# Designing a minibinder for an ArsR/SmtB family transcription factor

The target is an ArsR/SmtB family transcription factor from Pelagibacterium.

Target sequence: MTAAGAIEARPPSIATEAQSLVFTALSDATRRAIIERLASNGPMTVGRLSEPFAVSAPAISRHLRVLEMAGLVTRSVDRQWRICTLELDNLKAARAWLDRVVHTGT

Starting binder: MKELLERLKQPLTDEEADKVIEELAKEIVKDAGEEFENMKDIEEKKKEVKEFMWTPLQIMELVLKPKIAKRLYKRAEKEYEKYVKEVEKKQ

Structure prediction before any mutation:
């Protein structure tokens, strides 16, 4: 039996490109902490989100932009405030890929 | 912004690519200007807009062909220079 399934391995998809952006976004400790804070507390204003971080407000804005481009955060306007919300779909896709690799390597 | 980025990954003529690059660069700079539109210190605003616009460019470089990424960077610099002139006129 040859590994013919390797030729028909799961094709690159939209999830593969999203994975590249997600893993780039997750490579920074501050961005991981932002994600954890949103996961624990739910949606919150940019101001409240920023409070525990010892970086400037513009630096937080740049981190949020990276997370937004990776599809991990959305920002919306509620009256006069910008609300940051964690989006799980791309995280779940990255987790599924990791789960597959871990099970295959076992 | 994502729609334009996806178009740059597709086969395009040089003319088509130039149009998409122009549109994307304008969007990048416009988005950065809006992020700091309420900042009152003009010199600080110019600095922070420049820093903010480079973030998406660095990320896009990861998924674009090198020549396309270089063209996008150059066009974004031109659009930033226009932004600076606009901000200085309102002073």
């Amino acid at each position: 039996m040859t590994a013919a399934g390797a030729i028909e391995a799961r094709p690159p998809s939209i999830a593969t490109e999203a994975q590249s952006l997600v893993f780039t976004a997750l490579s920074d400790a501050t961005r991981r902490a932002i994600i954890e804070r949103l996961a624990s507390n739910g949606p919150m204003t940019v101001g409240r989100l920023s409070e525990p971080f010892a970086v400037s407000a513009p630096a937080i804005s740049r981190h949020l932009r990276v997370l937004e481009m990776a599809g991990l955060v959305t920002r919306s306007v509620d009256r006069q405030w910008r609300i940051c919300t964690l989006e799980l779909d791309n995280l779940k896709a990255a987790r599924a890929w990791l789960d597959r690799v871990v099970h295959t390597g076992t | 912004m994502k729609e334009l980025l996806e178009r740059l990954k597709q086969p395009l003529t040089d003319e088509e690519a130039d149009k998409v690059i122009e549109e994307l660069a304008k969007e990048i700079v416009k988005d950065a200007g809006e992020e700091f539109e309420n900042m009152k210190d003009i010199e600080e605003k110019k600095k922070e807009v420049k820093e903010f616009m480079w973030t998406p460019l660095q990320i896009m470089e990861l998924v674009l062909k090198p020549k396309i990424a270089k063209r996008l960077y150059k066009r974004a610099e031109k659009e930033y220079e226009k932004y600076v002139k606009e901000v200085e006129k309102k002073q």

Nothing here is measured in a lab: a computer model predicts every structure and judges every effect.

## Step 1: E35->N

What does E35->N do in the binder's second helix?

Prediction: The variant is expected to bind far more weakly than the starting binder, which remains the working design. Binder E35 rests against target S61, hydrogen-bonds to it and forms salt bridges with target R75 and R82. With asparagine, which is shorter and neutral, the model cannot place the binder reliably. Lost charge, lost reach or both could be responsible.

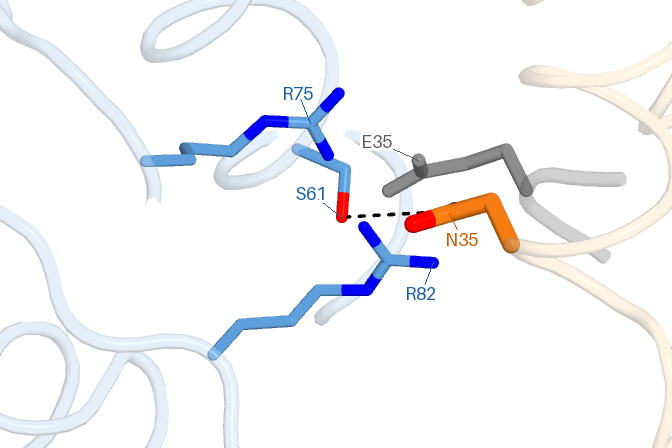
Binder E35->N beside target S61, R75 and R82, with the old side chain gray, the new one orange and target residues blue. Only one of the repeated predictions is pictured each time, with dashes for its possible hydrogen bonds; the discussion ignores those that don't recur across predictions.

## Step 2: M1->R/E35->D

How does the binder fare with M1->R/E35->D?

Prediction: It underperforms badly in silico and is set aside. Binder M1, at the start of the chain, lies against target R65, where another arginine could be repelled. Aspartate keeps the charge at binder position 35 but shortens the side chain. No dependable complex emerges, and this pair alone cannot separate the two effects.

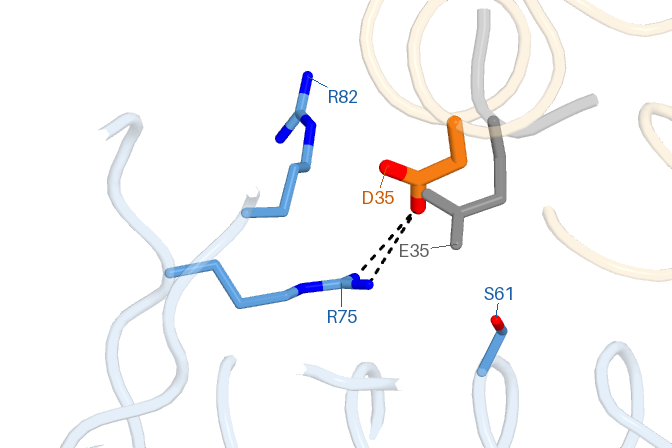
Binder E35->D with target S61, R75 and R82.

## Step 3: E35->D

What happens with E35->D alone?

Prediction: Binding is again predicted to be much weaker, and the binder's placement is uncertain. Negative charge is therefore not enough. Glutamate's extra methylene probably lets it reach target R75 and R82 while also engaging S61. The working design keeps E35.

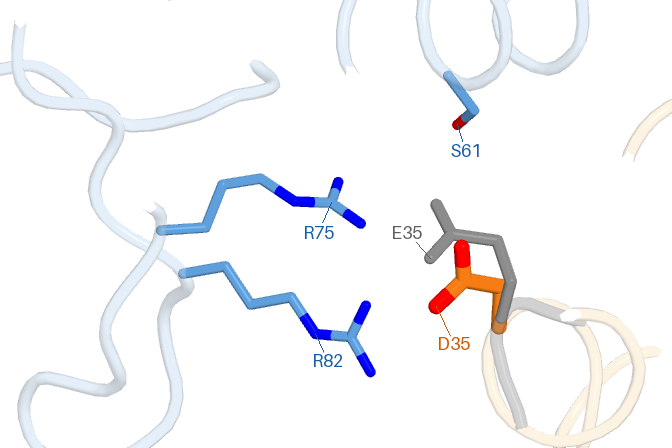
Binder E35->D laid onto the earlier design's pose, near target S61, R75 and R82.

## Step 4: E48->R

What follows from E48->R in the binder's third helix?

Prediction: This variant falls far below the working design in silico. Binder E48 leans on target P58 and forms a salt bridge with target R62. Arginine removes that pairing and would bring like charges together, which may explain why the model finds no convincing arrangement.

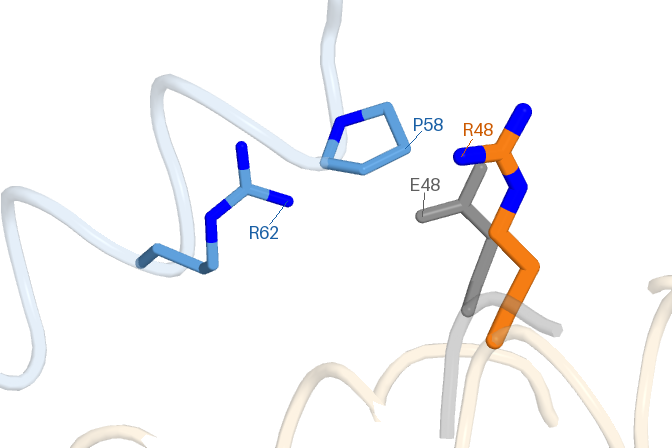
Binder E48->R with target P58 and R62.

## Step 5: N38->G/T55->D

How does N38->G/T55->D compare with the working design?

Prediction: The pair is predicted to bind far more weakly and is dropped. Binder N38 sits in a loop without lasting target contact, while T55, in the third helix, grazes target R62 and V66. Aspartate might suit the arginine but is a poor neighbor for valine, and glycine makes the loop more flexible. With no reliable complex, the cause stays open.

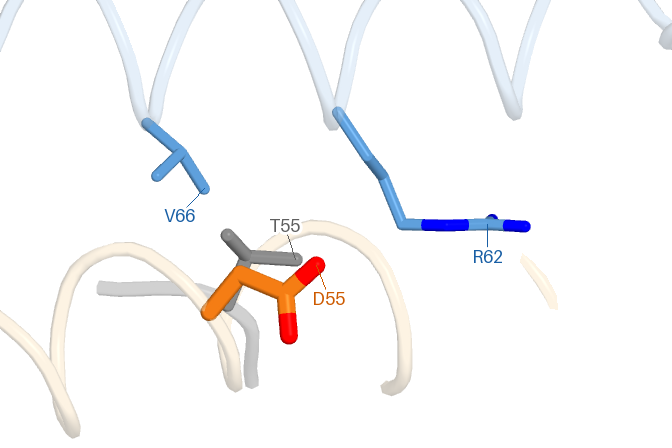
Binder T55->D with target R62 and V66.

## Step 6: F36->H/I59->T

What is the effect of F36->H/I59->T?

Prediction: The variant underperforms by a wide margin in silico. Binder F36, in the second helix, covers target P58, and I59, in the third, nestles against target L21 and M69. Both replacements are smaller and more polar, and the model loses confidence in how the proteins meet. Poorer hydrophobic packing is plausible at either site.

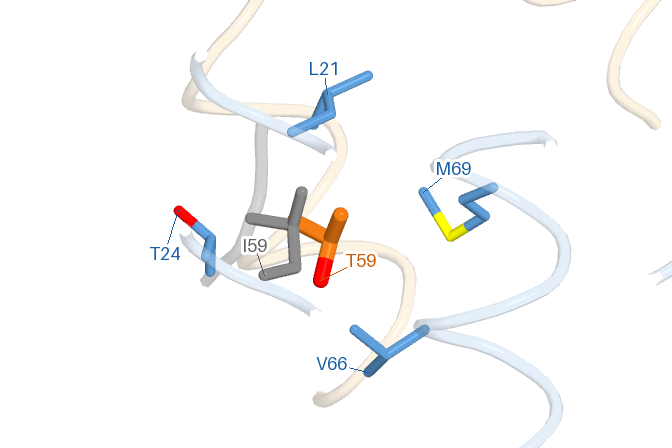
Binder I59->T among target L21, T24, V66 and M69.

## Step 7: D31->R/F52->R

How does the binder respond to D31->R/F52->R?

Prediction: Much weaker binding is expected. Binder D31, in the second helix, pairs with the charge of target R65, while the ring of F52, in the third, lies across target S61, R62 and R65. Neither the salt bridge nor the aromatic ring survives, and no trustworthy complex forms. Two new arginines facing a positive surface probably cause repulsion, though their shares are unknown.

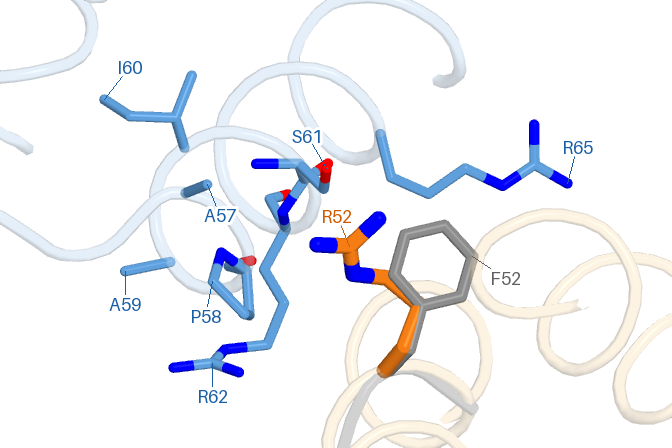
Binder F52->R laid onto the earlier design's pose, near target residues including P58, S61, R62 and R65.

## Step 8: E34->R/E35->N

What comes of E34->R/E35->N?

Prediction: This combination also underperforms severely in silico. Binder E34 has no persistent target contact, whereas its neighbor E35 holds target S61, R75 and R82. The variant's position on the target is unresolved. E35->N alone causes a large loss, so all we learn about E34->R is that it offers no rescue.

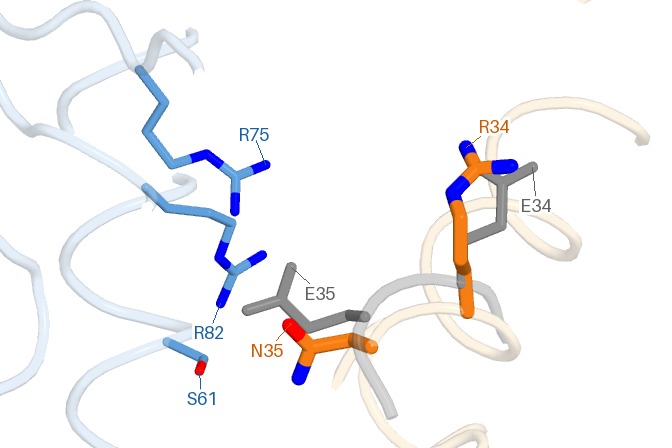
Binder E34->R/E35->N near target S61, R75 and R82.

## Step 9: D31->W

What does D31->W change?

Prediction: The binder is predicted to bind far more weakly, so D31 stays. Tryptophan can stack against arginine in principle, but here it removes the salt bridge to target R65 and leaves no credible binding arrangement. The site seems to need negative charge, a less bulky side chain or both.

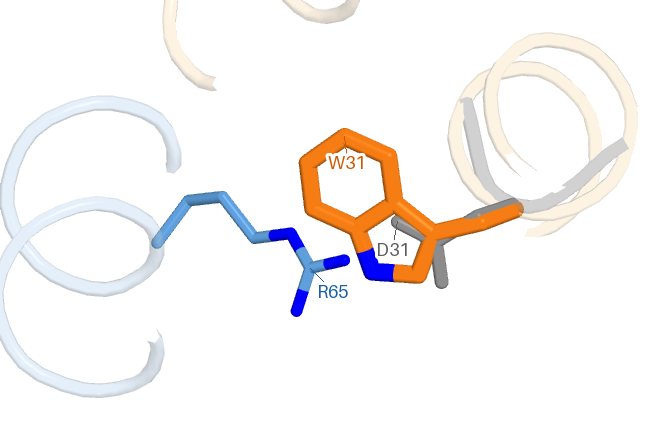
Binder D31->W laid onto the earlier design's pose, beside target R65.

## Step 10: E48->K

How does E48->K perform?

Prediction: It underperforms heavily in silico. Like arginine, lysine puts a positive charge where binder E48 meets target P58 and R62, and the model again cannot settle on a complex. The matching results suggest that the salt bridge to R62 matters, that repulsion is costly, or both.

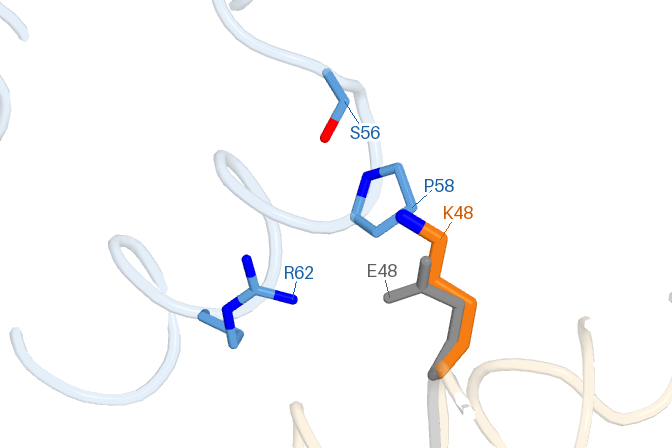
Binder E48->K laid onto the earlier design's pose, near target S56, P58 and R62.

## Step 11: V29->I/V63->S

Where does V29->I/V63->S leave the binder?

Prediction: It is predicted to bind more tightly, and both replacements enter the working design. Binder position 29, in the second helix, makes no regular target contact with either side chain. In the third helix, V63 brushes target L21, while its replacement S63 brushes target E17. Binder M1 also loses its contact with target R65. These contacts do not explain the gain, and neither replacement can be credited alone.

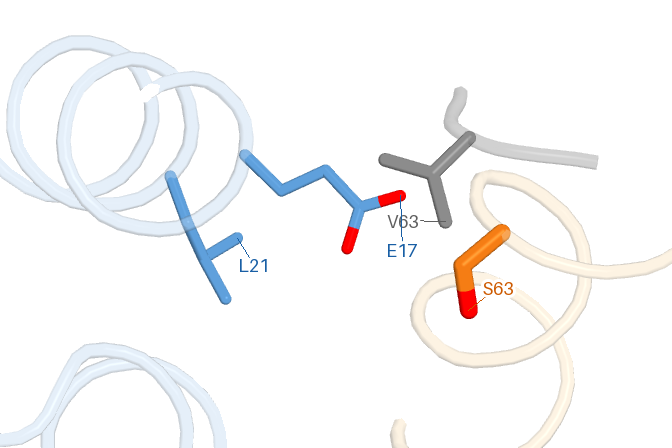
Binder V63->S with target E17 and L21.

## Step 12: E48->Y/E51->G

What results from E48->Y/E51->G?

Prediction: Modelled binding is far weaker than for the new working design, which is kept. Tyrosine cannot reproduce the salt bridge from binder E48 to target R62. Glycine removes the side chain that binder E51 lays against the same arginine, and may destabilize the third helix. The complex becomes uncertain, and either replacement could contribute.

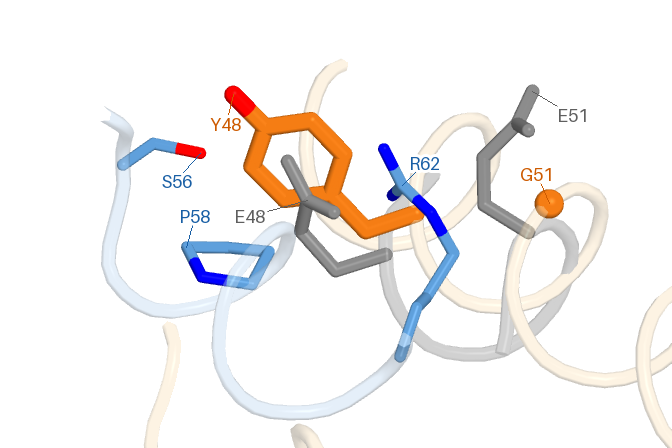
Binder E48->Y/E51->G near target S56, P58 and R62.

## Step 13: P56->D

What does P56->D do in the binder's third helix?

Prediction: The variant outperforms the working design in silico and takes its place. Binder P56 touches target M69, whereas D56 lies against target R65 and forms a salt bridge with it. That charge pairing is a likely source of the gain, and removing a proline may also help the helix. Nearby contacts shift: binder L62 gains packing with target T24, binder T55 loses it with target R65 and V66, and binder I59 loses it with target L21.

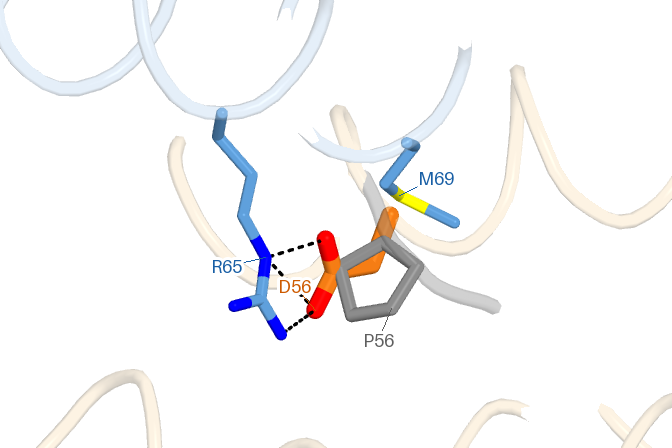
Binder P56->D with target R65 and M69.

## Step 14: L12->F/E35->N

How does L12->F/E35->N fare in this background?

Prediction: It is expected to bind much more weakly and is not kept. Binder loop position 12 makes no sustained target contact before or after. This time the variant has an interpretable complex: binder N35 only skims target S61 and R82, without the hydrogen bond or either salt bridge of E35. That loss fits the earlier results at position 35, though L12->F is not tested separately.

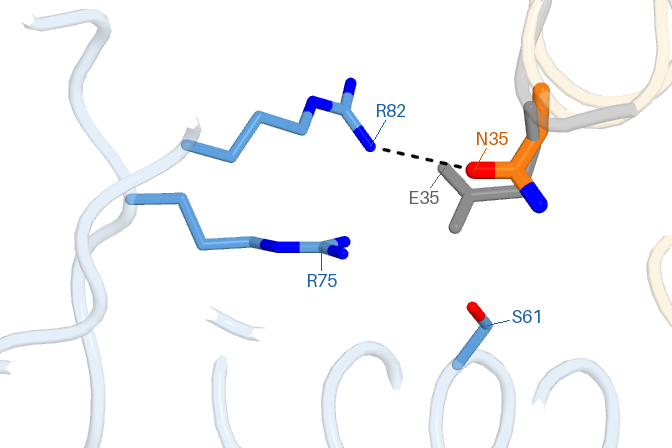
Binder E35->N beside target S61, R75 and R82.

## Step 15: E35->Q/F52->M

What is the outcome of E35->Q/F52->M?

Prediction: The pair underperforms sharply in silico. Binder Q35 has glutamate's length and keeps the hydrogen bond to target S61, but loses the packing there and the salt bridges to target R75 and R82. Binder M52 still touches target S61, R62 and R65, as F52 does. The missing charge is the likelier cause, although losing the aromatic ring may also cost something.

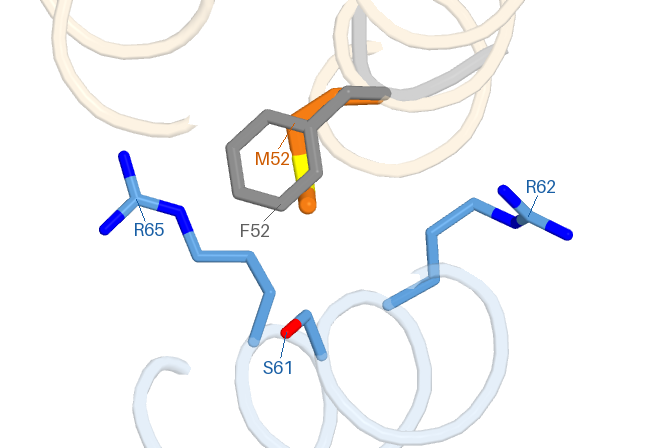
Binder F52->M with target S61, R62 and R65.

## Step 16: N38->G/S63->V

How does N38->G/S63->V affect the binder?

Prediction: Tighter binding is predicted, and both replacements are carried forward. Binder loop position 38 still has no lasting target contact. Binder S63 has none either in the working design, while the restored valine settles against target L21. That hydrophobic contact may help, as may a glycine in the loop, but the two are not separated. In hindsight, T55->D looks the more suspect replacement in step 5, although the background differs.

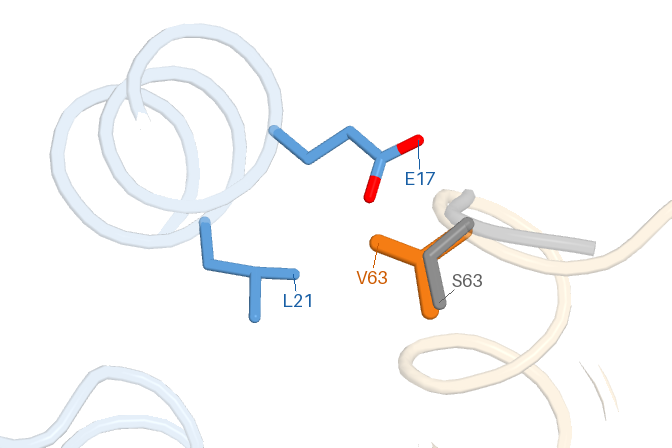
Binder S63->V with target E17 and L21.

## Step 17: E51->N

What difference does E51->N make?

Prediction: The variant performs about the same in silico, so the working design keeps E51. Both glutamate and asparagine rest against target R62 without a salt bridge. Binder position 51 seems to supply contact that does not depend on charge.

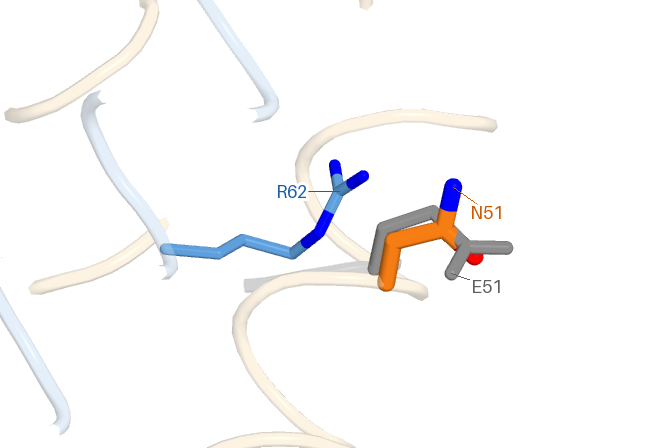
Binder E51->N beside target R62.

## Step 18: D31->E

How does D31->E compare?

Prediction: Computed binding is essentially unchanged, and D31 is retained. The longer glutamate still forms the salt bridge with target R65. Binder position 31 apparently accepts either acid, unlike position 35, where length matters.

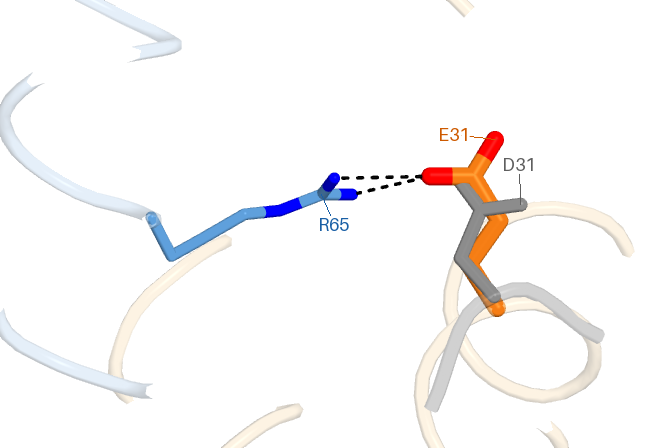
Binder D31->E beside target R65.

## Step 19: K2->R/E35->F

What happens with K2->R/E35->F?

Prediction: The variant is predicted to bind far more weakly and is discarded. Binder K2, in the first helix, makes only glancing contact with target E68 and G71, and arginine preserves its charge. Phenylalanine at binder position 35 cannot form the hydrogen bond to target S61 or the salt bridges to R75 and R82. No reliable complex remains. E35->F is the likelier cause, though it is not isolated.

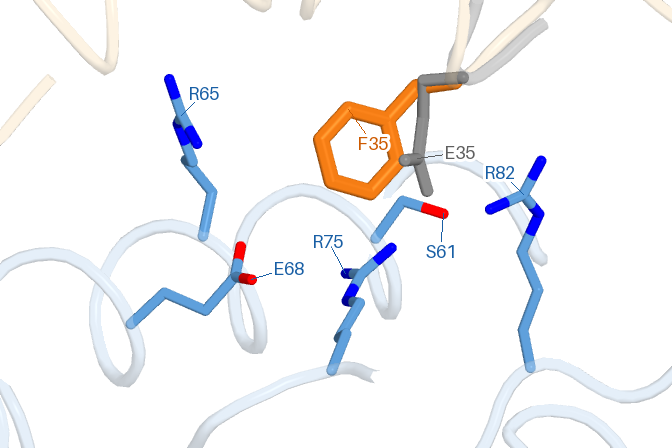
Binder E35->F among target S61, R65, E68, R75 and R82.

## The final design and what the target favors

The best design is the one from step 16. It carries V29->I/N38->G/P56->D, with position 63 back at its original valine. It far outperforms the starting binder in silico, and its interface is predicted with confidence.

Final binder: MKELLERLKQPLTDEEADKVIEELAKEIIKDAGEEFEGMKDIEEKKKEVKEFMWTDLQIMELVLKPKIAKRLYKRAEKEYEKYVKEVEKKQ

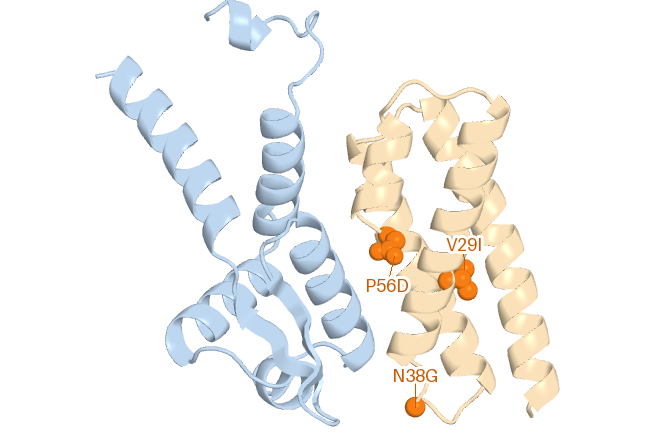
The whole final complex, with the target pale blue, the binder pale orange and side chains that differ from the start as orange spheres.

The predictions favor acidic side chains placed against the target's arginines. Binder position 35 calls for glutamate, whose length and charge appear necessary to engage target S61, R75 and R82 together. Binder E48 pairs with target R62. Target R65 takes an acid at binder position 31, either aspartate or glutamate, and another from binder D56. Binder position 51 tolerates neutral asparagine.

The modelled interface also rests on nonpolar packing. Binder F36 covers target P58, and binder F52 spans target S61, R62 and R65. Binder I59, M60, L62 and V63 meet the patch formed by target L21, T24, V66 and M69. Aromatic or hydrophobic side chains look appropriate here, though none of these positions is tested alone.

The predictions argue against shortening or neutralizing binder E35, putting positive charge at position 48, or putting tryptophan at position 31. Paired replacements also suggest caution with arginine at binder positions 31 and 52, polar residues at 36 and 59, and aspartate at 55. Even on this arginine-rich surface, an acid seems to help only where it can reach a partner.